Biochemist: The residue that stands out at this site is a lysine, the one that carries the lipoyl group in glycine cleavage system H protein. Our target is the Paenibacillaceae version, and the binder is an antibody Fv, numbered sequentially along each chain.

Target: MEIVQEYKYSEGHIWVRIDGNRATIGLTDFAQEEFGIIVFIELPEVGEKLTAGEPLGSMESVKTVTELYAPLSGQVLDINRELGSNPGLINMSPYHKGWILTMALEDPSELDGLWDAARYEQTYAHE

Starting Fv: VH: QVQLKESGPGILQPSQTLSLTCSFSGFSDELRKSGFSWIRQPSGKGLEWLAHIGYRGRELYNPSLKSRLKISKDTSNNQVFLKITSVDTADTATYYCVQTPKSYWGQGTSVTVSS VL: DIVLTQSPGSLAVSLGQRATISCRASESLQILGYILLHWYQQKPGQPPKLLIYRGSERESGIPDRFSGSGSRTDFTLTINPVEADDVATYYCQQILKVPYTFGAGTKLEIK

Here is the predicted structure of the unmutated complex.
């Protein structure tokens, strides 16, 4: 399991890099490996409001479709436009080229609900 | 079991809009999260992927045909639709609706564009 | 667009023998060891049926005599032994990049 120590993590397998009042998010290495190669992804639009714990989009592999859940509430600032034609970037480079979106934080107190890398790794490495 | 059935006009003339409907049934929890694709096959020829609509309704199109295609769905009535504008004889084919990821195919509906 | 070239266009095989069908891609279909290529069987008057997904994995209910192999750009569907029920056209499809293209097909006939 590859992990980035300085990122925060949701129970829904979303990594979060926090830059002041903004965040960048994507899918963890563990989750992309468990899900398989992504062939189609549905992302929100720039300007859309996300609510923590609610679906932000979905992804499809050759076997299943699953929803992606927002780790934080706020407004979408940018999306990774390469994922429309090449969603496998998430599998190849989950923490870098496979980033999903950036957002402006609406409620900084929600950061307290995110896990650090140790907690995330402990929860899923033993299962 | 999951069943998909395509329906369409059978025959239409060049420049008209082709409208296709895919009706599906056989619900299960596993199938609530599905995508749908349209694929066509001219008689005696190969298969051409046209469009996909995801679980949350985002659309994906074959770039060579994108300006003429519109995929949509009505989840309340278990239907998926495809429109192709400005048809010509090259659009003559059997059209298939495919549920993904499980790869359930309908029986297909034959469409002839004749002058 | 990724081009898939199938060969041969048709073949005739005696019952009990091996049939080998080739699919060559214009660029690699391999990501992280995964093969993004499917094989379909289409019998006359029927829609295509998924046989093999991800290059080598048999779909549920597909007998062991169907197998897929290959890597990167060169892929093979093998039917061994061939049975009368196998008369069909076989297609490969790539699912790496939009548009998700198919090969032109290979007709299998019993000799």
């Amino acid at each position: 399991m590859e992990i980035v120590q300085e990122y925060k993590y949701s129970e829904g397998h979303i990594w979060v890099r926090i830059d002041g009042n903004r965040a960048t998010i994507g899918l963890t290495d563990f989750a992309q490996e468990e899900f398989g190669i992504i062939v189609f992804i549905e992302l929100p639009e720039v300007g859309e409001k996300l609510t923590a714990g609610e679906p932000l989009g979905s992804m499809e592999s050759v076997k299943t479709v699953t929803e992606l859940y927002a780790p934080l509430s706020g407004q979408v600032l940018d999306i990774n436009r390469e994922l429309g034609s090449n969603p496998g970037l998430i599998n190849m480079s989950p923490y870098h080229k496979g980033w999903i979106l950036t957002m402006a934080l609406e409620d900084p107190s929600e950061l307290d609900g995110l896990w650090d890398a140790a907690r995330y790794e402990q929860t899923y490495a033993h299962e | 079991q999951v069943q998909l059935k395509e329906s369409g006009p059978g025959i239409l003339q060049p420049s008209q809009t082709l409208s296709l409907t895919c009706s599906f049934s056989g619900f299960s929890d596993e199938l609530r999260k599905s995508g749908f694709s349209w694929i066509r096959q001219p008689s005696g020829k190969g298969l051409e992927w046209l469009a996909h609509i995801g679980y949350r309704g985002r659309e994906l199109y074959n770039p060579s045909l994108k300006s003429r295609l519109k995929i949509s769905k009505d989840t309340s009535n278990n239907q998926v639709f495809l429109k192709i504008t400005s048809v010509d004889t090259a659009d003559t084919a059997t059209y298939y609706c495919v549920q993904t990821p499980k790869s359930y195919w309908g029986q297909g509906t034959s469409v002839t564009v004749s002058s | 667009d990724i081009v898939l070239t199938q060969s041969p266009g048709s073949l005739a095989v005696s019952l009990g023998q091996r049939a080998t069908i080739s699919c060559r891609a214009s660029e690699s279909l391999q990501i992280l060891g995964y093969i993004l290529l499917h094989w379909y069987q289409q019998k006359p008057g029927q829609p295509p049926k998924l046989l093999i997904y991800r290059g080598s994995e048999r779909e549920s209910g597909i007998p062991d005599r169907f197998s897929g192999s290959g890597s990167r750009t060169d892929f093979t569907l093998t039917i061994n032994p061939v049975e009368a029920d196998d008369v069909a056209t076989y297609y490969c499809q790539q699912i790496l990049k939009v548009p998700y293209t198919f090969g032109a097909g290979t007709k299998l006939e019993i000799k």

Structural biologist: That is target Lys63, beside a strand bearing Phe40 and Glu42. All structures and binding outcomes here are computed, not measured. Each variant is compared with the reference, the best design up to that point.

Biochemist: VH Gly54, in CDR-H2, only grazes target Phe40 and Glu42. Does G54R bring stronger predicted binding than the reference?

Structural biologist: No, it weakens sharply, and no reliable complex emerges. Arginine probably has too little room there.

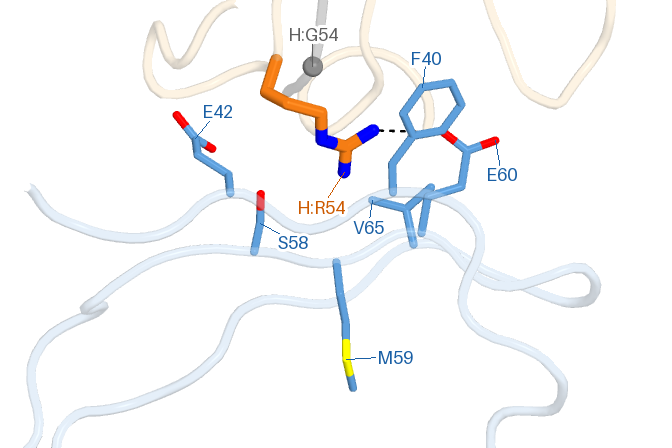
VH G54R near target Phe40, Glu42 and Glu60, with the old residue gray, the new one orange and the target blue. Each close-up shows one of several predicted models, with close polar atoms joined by dashes; a bond that most other predictions lack is treated as absent in the text.

Biochemist: VH Tyr55 lies against target Val65 and Glu67, its backbone bonding to Glu42. VL Leu36 touches target Ile37, and VL Ile95 skims Val39 and Val62. Is VH Y55I + VL L36F + VL I95F a predicted upgrade or downgrade?

Structural biologist: A large downgrade, with no dependable binding position. Two added rings might crowd the interface, but no single replacement can be blamed.

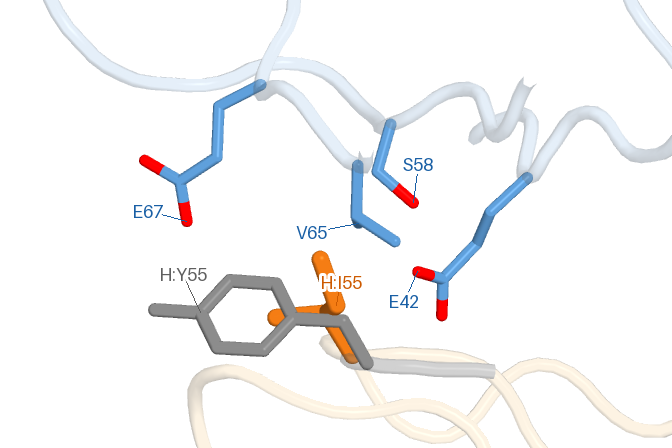
VH Y55I with target Glu42, Val65 and Glu67.

Biochemist: VL Tyr53 hydrogen-bonds to target Lys63, and VL Arg54 rests on Val62, near that lysine's like charge. Is the interaction likely to be reinforced by VH G54S + VL Y53F + VL R54K?

Structural biologist: No, likely badly undermined, and the docking is uncertain. Phenylalanine lacks the bonding hydroxyl, though even a serine replacing the glycine could be responsible.

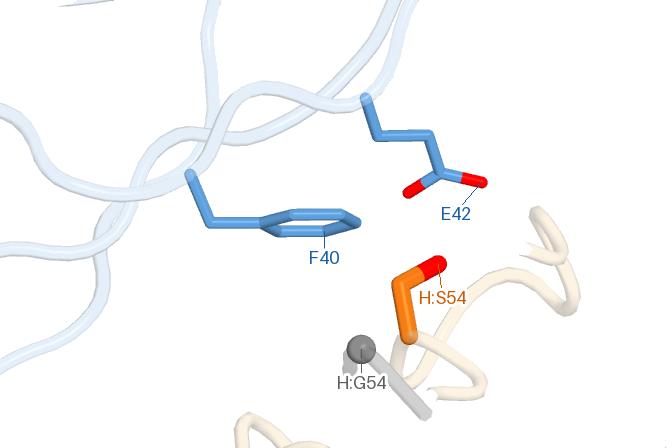
VH G54S beside target Phe40 and Glu42.

Biochemist: VH Arg56 forms a salt bridge with target Glu67 and contacts Glu42, Gly57 and Ser58. VL Ile31 touches target Ile37 and Met92. Does VH R56G + VL I31V improve predicted binding?

Structural biologist: No, it declines. Valine keeps both partners, while glycine retains only the backbone bond to target Glu42. Lost side-chain contact or a floppier loop may explain it.

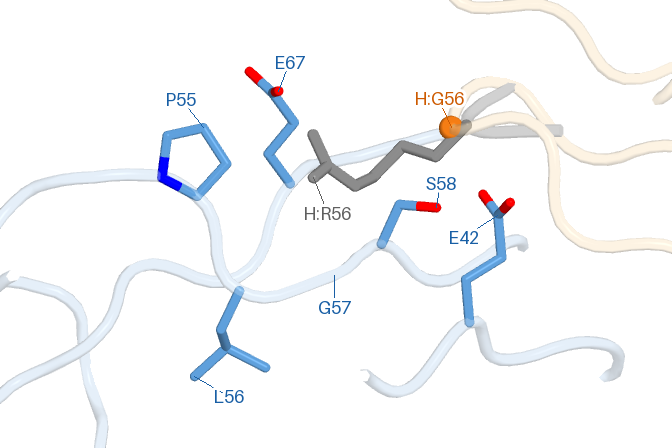
VH R56G with target Glu42, Ser58 and Glu67.

Biochemist: Does VH G54K + R56F, replacing that same glycine and salt-bridging arginine, reduce predicted binding?

Structural biologist: Yes, greatly, leaving no trustworthy complex. Lysine may be crowded as arginine seemed to be at 54, and phenylalanine cannot pair with a carboxylate.

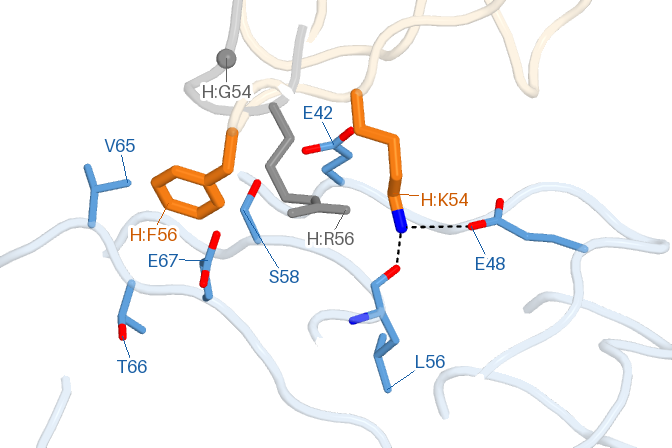
VH G54K + R56F near target Glu42, Ser58 and Glu67.

Biochemist: VH Pro101, in CDR-H3, nestles against target Val62, Lys63 and Thr64. Does computed binding rise after VH R56S + P101E?

Structural biologist: No, it falls steeply, and the Fv finds no convincing placement. Trading a rigid, nonpolar ring for a charge near target Glu60 could be costly, but the serine's share is unknown.

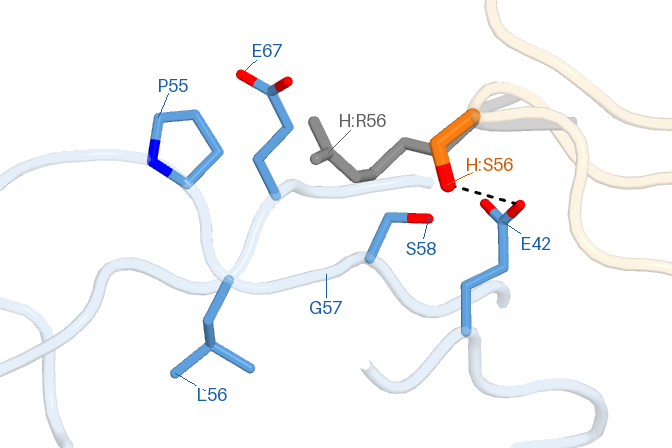
VH R56S with target Glu42, Ser58 and Glu67.

Biochemist: VL Leu96, in CDR-L3, makes no consistent contact with the target. Does L96A strengthen predicted binding?

Structural biologist: Yes, and this variant becomes the reference. Alanine makes no steady contact either, though VL Tyr34 now reaches target Gly36. The contacts don't really explain the gain, which may be indirect.

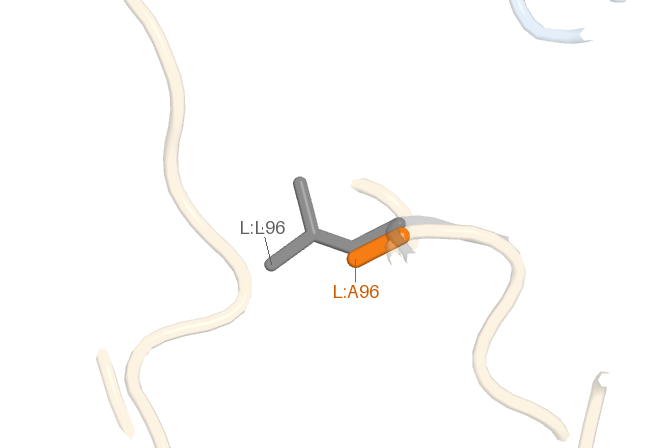
VL L96A, with no target residue close enough to draw.

Biochemist: VH Arg58 bonds to target Glu42 and the Leu43 backbone, and forms salt bridges with Glu45 and Glu48. VH Leu60 sits on target Phe40. Is VH R58K + L60F a predicted upgrade or downgrade?

Structural biologist: An upgrade, and both replacements carry forward. Lysine keeps only the Glu42 contacts, and VL Tyr34 leaves target Gly36. However, VH Phe60 and Trp49 both meet target Phe40, VH Pro101 gains target Glu60, and VL Lys97 gains target Asn86. Aromatic packing may outweigh the lost bridges, though neither replacement is tested alone.

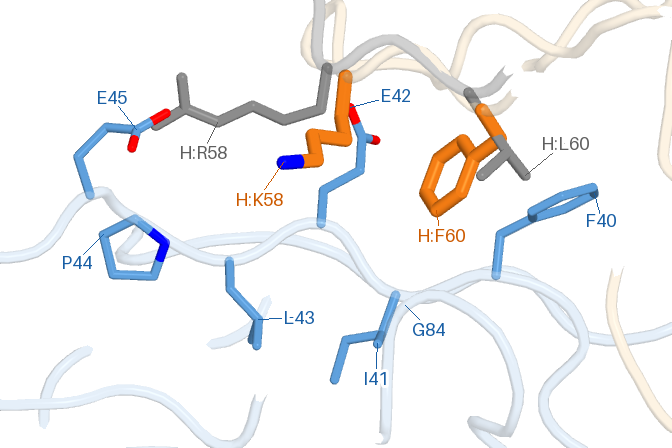
VH R58K + L60F with target Phe40, Glu42, Leu43 and Glu45.

Biochemist: VH Gly54 now just brushes target Glu42. Is G54N likely to reinforce the interaction?

Structural biologist: No, likely severely undermined. Asparagine hydrogen-bonds to target Glu42 and Ser58, but VH Tyr55 and Arg56 lose their backbone bonds to Glu42. A side chain here seems to disturb the loop's grip, at a cost the new bonds don't repay.

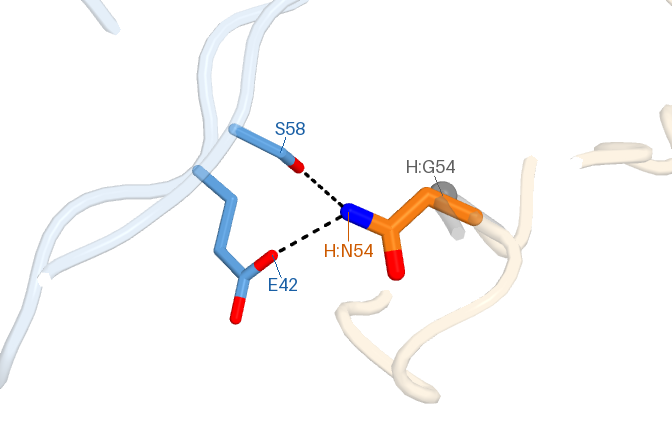
VH G54N with target Glu42 and Ser58.

Biochemist: VH Phe60 covers target Phe40, and VH Thr100 hydrogen-bonds to target Glu60. Does F60I + T100A improve predicted binding?

Structural biologist: No, it declines a long way. Isoleucine still touches Phe40, but alanine loses the bond, and the recent contacts from VH Trp49, VH Pro101 and VL Lys97 disappear. The ring, the hydroxyl or both probably help seat the Fv.

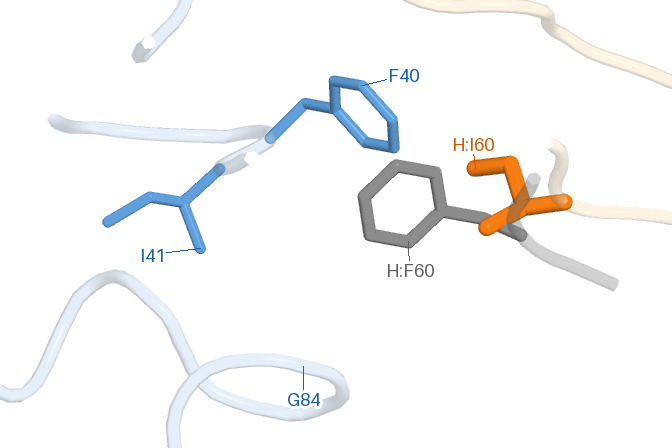
VH F60I with target Phe40, Ile41 and Gly84.

Biochemist: VH Arg56 still bridges to target Glu67. Does R56T reduce predicted binding?

Structural biologist: No, it roughly holds, so the reference stays. Threonine loses the bridge but keeps the backbone bond to target Glu42 and adds another hydrogen bond to it, which may compensate.

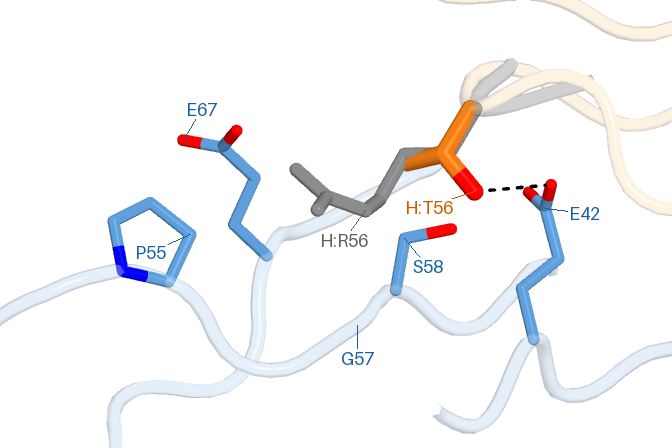
VH R56T with target Glu42, Ser58 and Glu67.

Biochemist: VH Tyr55 lies on target Val65 and Glu67, VH Gly57 bonds to Glu42 through its backbone, and VL Lys97 touches target Asn86. Does computed binding rise after VH Y55N + VH G57L + VL K97L?

Structural biologist: No, it stays about flat, and nothing is kept. Asparagine trades target Glu67 for a hydrogen bond to Ser58, both backbone bonds to Glu42 survive, and VL Leu97 still touches Asn86. Small gains and losses appear to cancel.

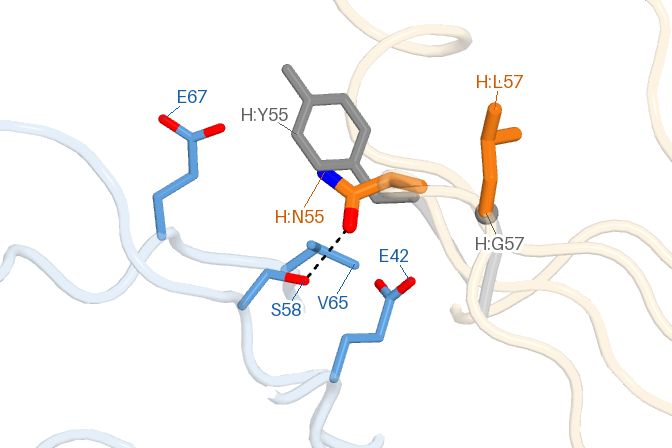
VH Y55N + G57L with target Glu42, Ser58, Val65 and Glu67.

Biochemist: VH Ser34 hardly reaches target Val65, and VL Tyr34 leans on target Ile37. With the backbone-bonding Gly57 also replaced, does VH S34V + VH G57S + VL Y34W bring stronger predicted binding?

Structural biologist: Yes, and all three enter the reference. Valine remains marginal, serine preserves the bond to Glu42, and tryptophan spans target Gly36 and Ile37. Its broader ring plausibly helps, but the credit cannot be separated.

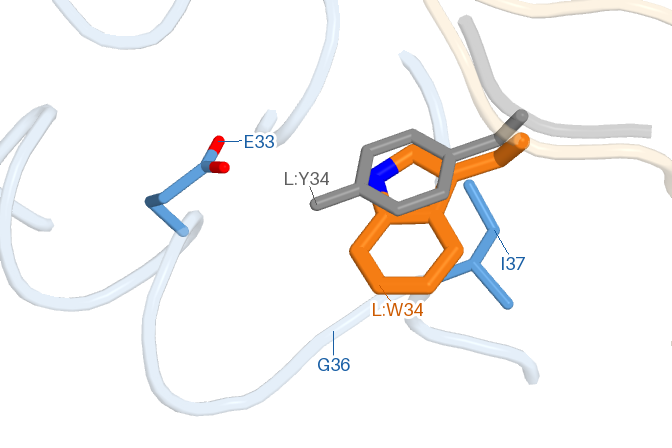
VL Y34W with target Glu33, Gly36 and Ile37.

Biochemist: VL Ile31 contacts target Ile37, Gly88 and Met92, VH Thr100 bonds to target Glu60, and VH Gly54 skims Glu42. Is VH G54N + VH T100Y + VL I31M a predicted upgrade or downgrade?

Structural biologist: A large downgrade, without a credible complex. G54N is already damaging alone, so we learn little about the other two.

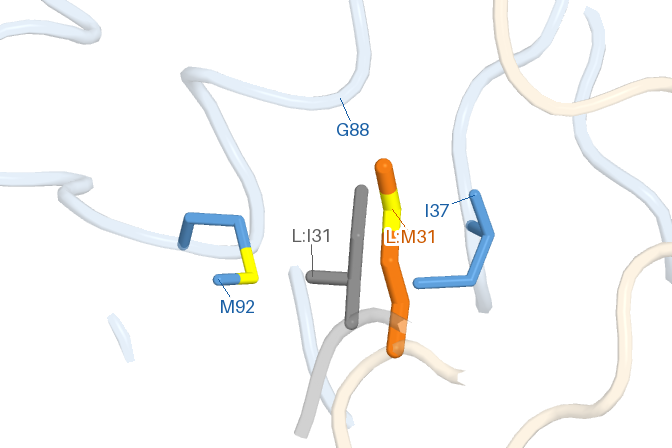
VL I31M with target Ile37, Gly88 and Met92.

Biochemist: Which design comes out best overall?

Structural biologist: The one carrying VH S34V + G57S + R58K + L60F and VL Y34W + L96A. Its modelled interface is confident, and its predicted binding is far better than the start's.

Final Fv: VH: QVQLKESGPGILQPSQTLSLTCSFSGFSDELRKVGFSWIRQPSGKGLEWLAHIGYRSKEFYNPSLKSRLKISKDTSNNQVFLKITSVDTADTATYYCVQTPKSYWGQGTSVTVSS VL: DIVLTQSPGSLAVSLGQRATISCRASESLQILGWILLHWYQQKPGQPPKLLIYRGSERESGIPDRFSGSGSRTDFTLTINPVEADDVATYYCQQIAKVPYTFGAGTKLEIK

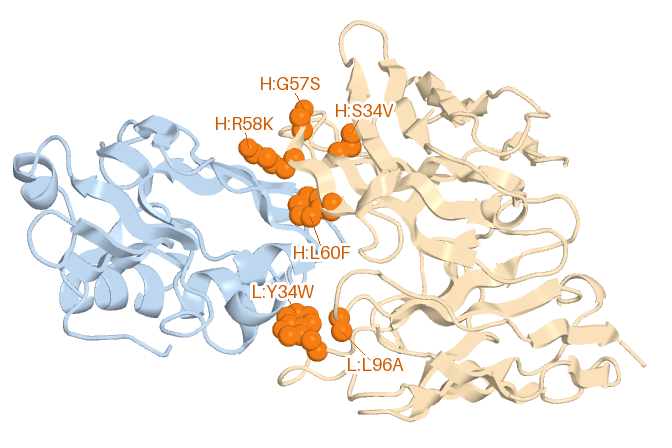
The final complex, target pale blue and binder pale orange, with side chains that differ from the start as orange spheres.

Biochemist: So what does this target want from a binder?

Structural biologist: The predictions favor a CDR-H2 whose backbone, from VH 55 to 58, grips target Glu42, with glycine at 54. Side chains at 55 to 57 have some latitude, and threonine can stand in for Arg56. VH Lys58 reaches target Glu45 in the final model.

They also favor aromatics around target Phe40, namely VH Trp49, His52 and Phe60 and VL Tyr100. VH His52 and Thr100 supply hydrogen bonds to target Glu60, while VH Pro101 and VL Tyr53 cover target Val62 and Lys63. Target Ile37 suits hydrophobic partners such as VL Ile31, Trp34 and Leu36, and alanine is preferred to leucine at VL 96.

Above all, avoid a side chain at VH 54. Be wary of replacing VH Phe60, Thr100 or Pro101 too, although those losses appear only in combinations.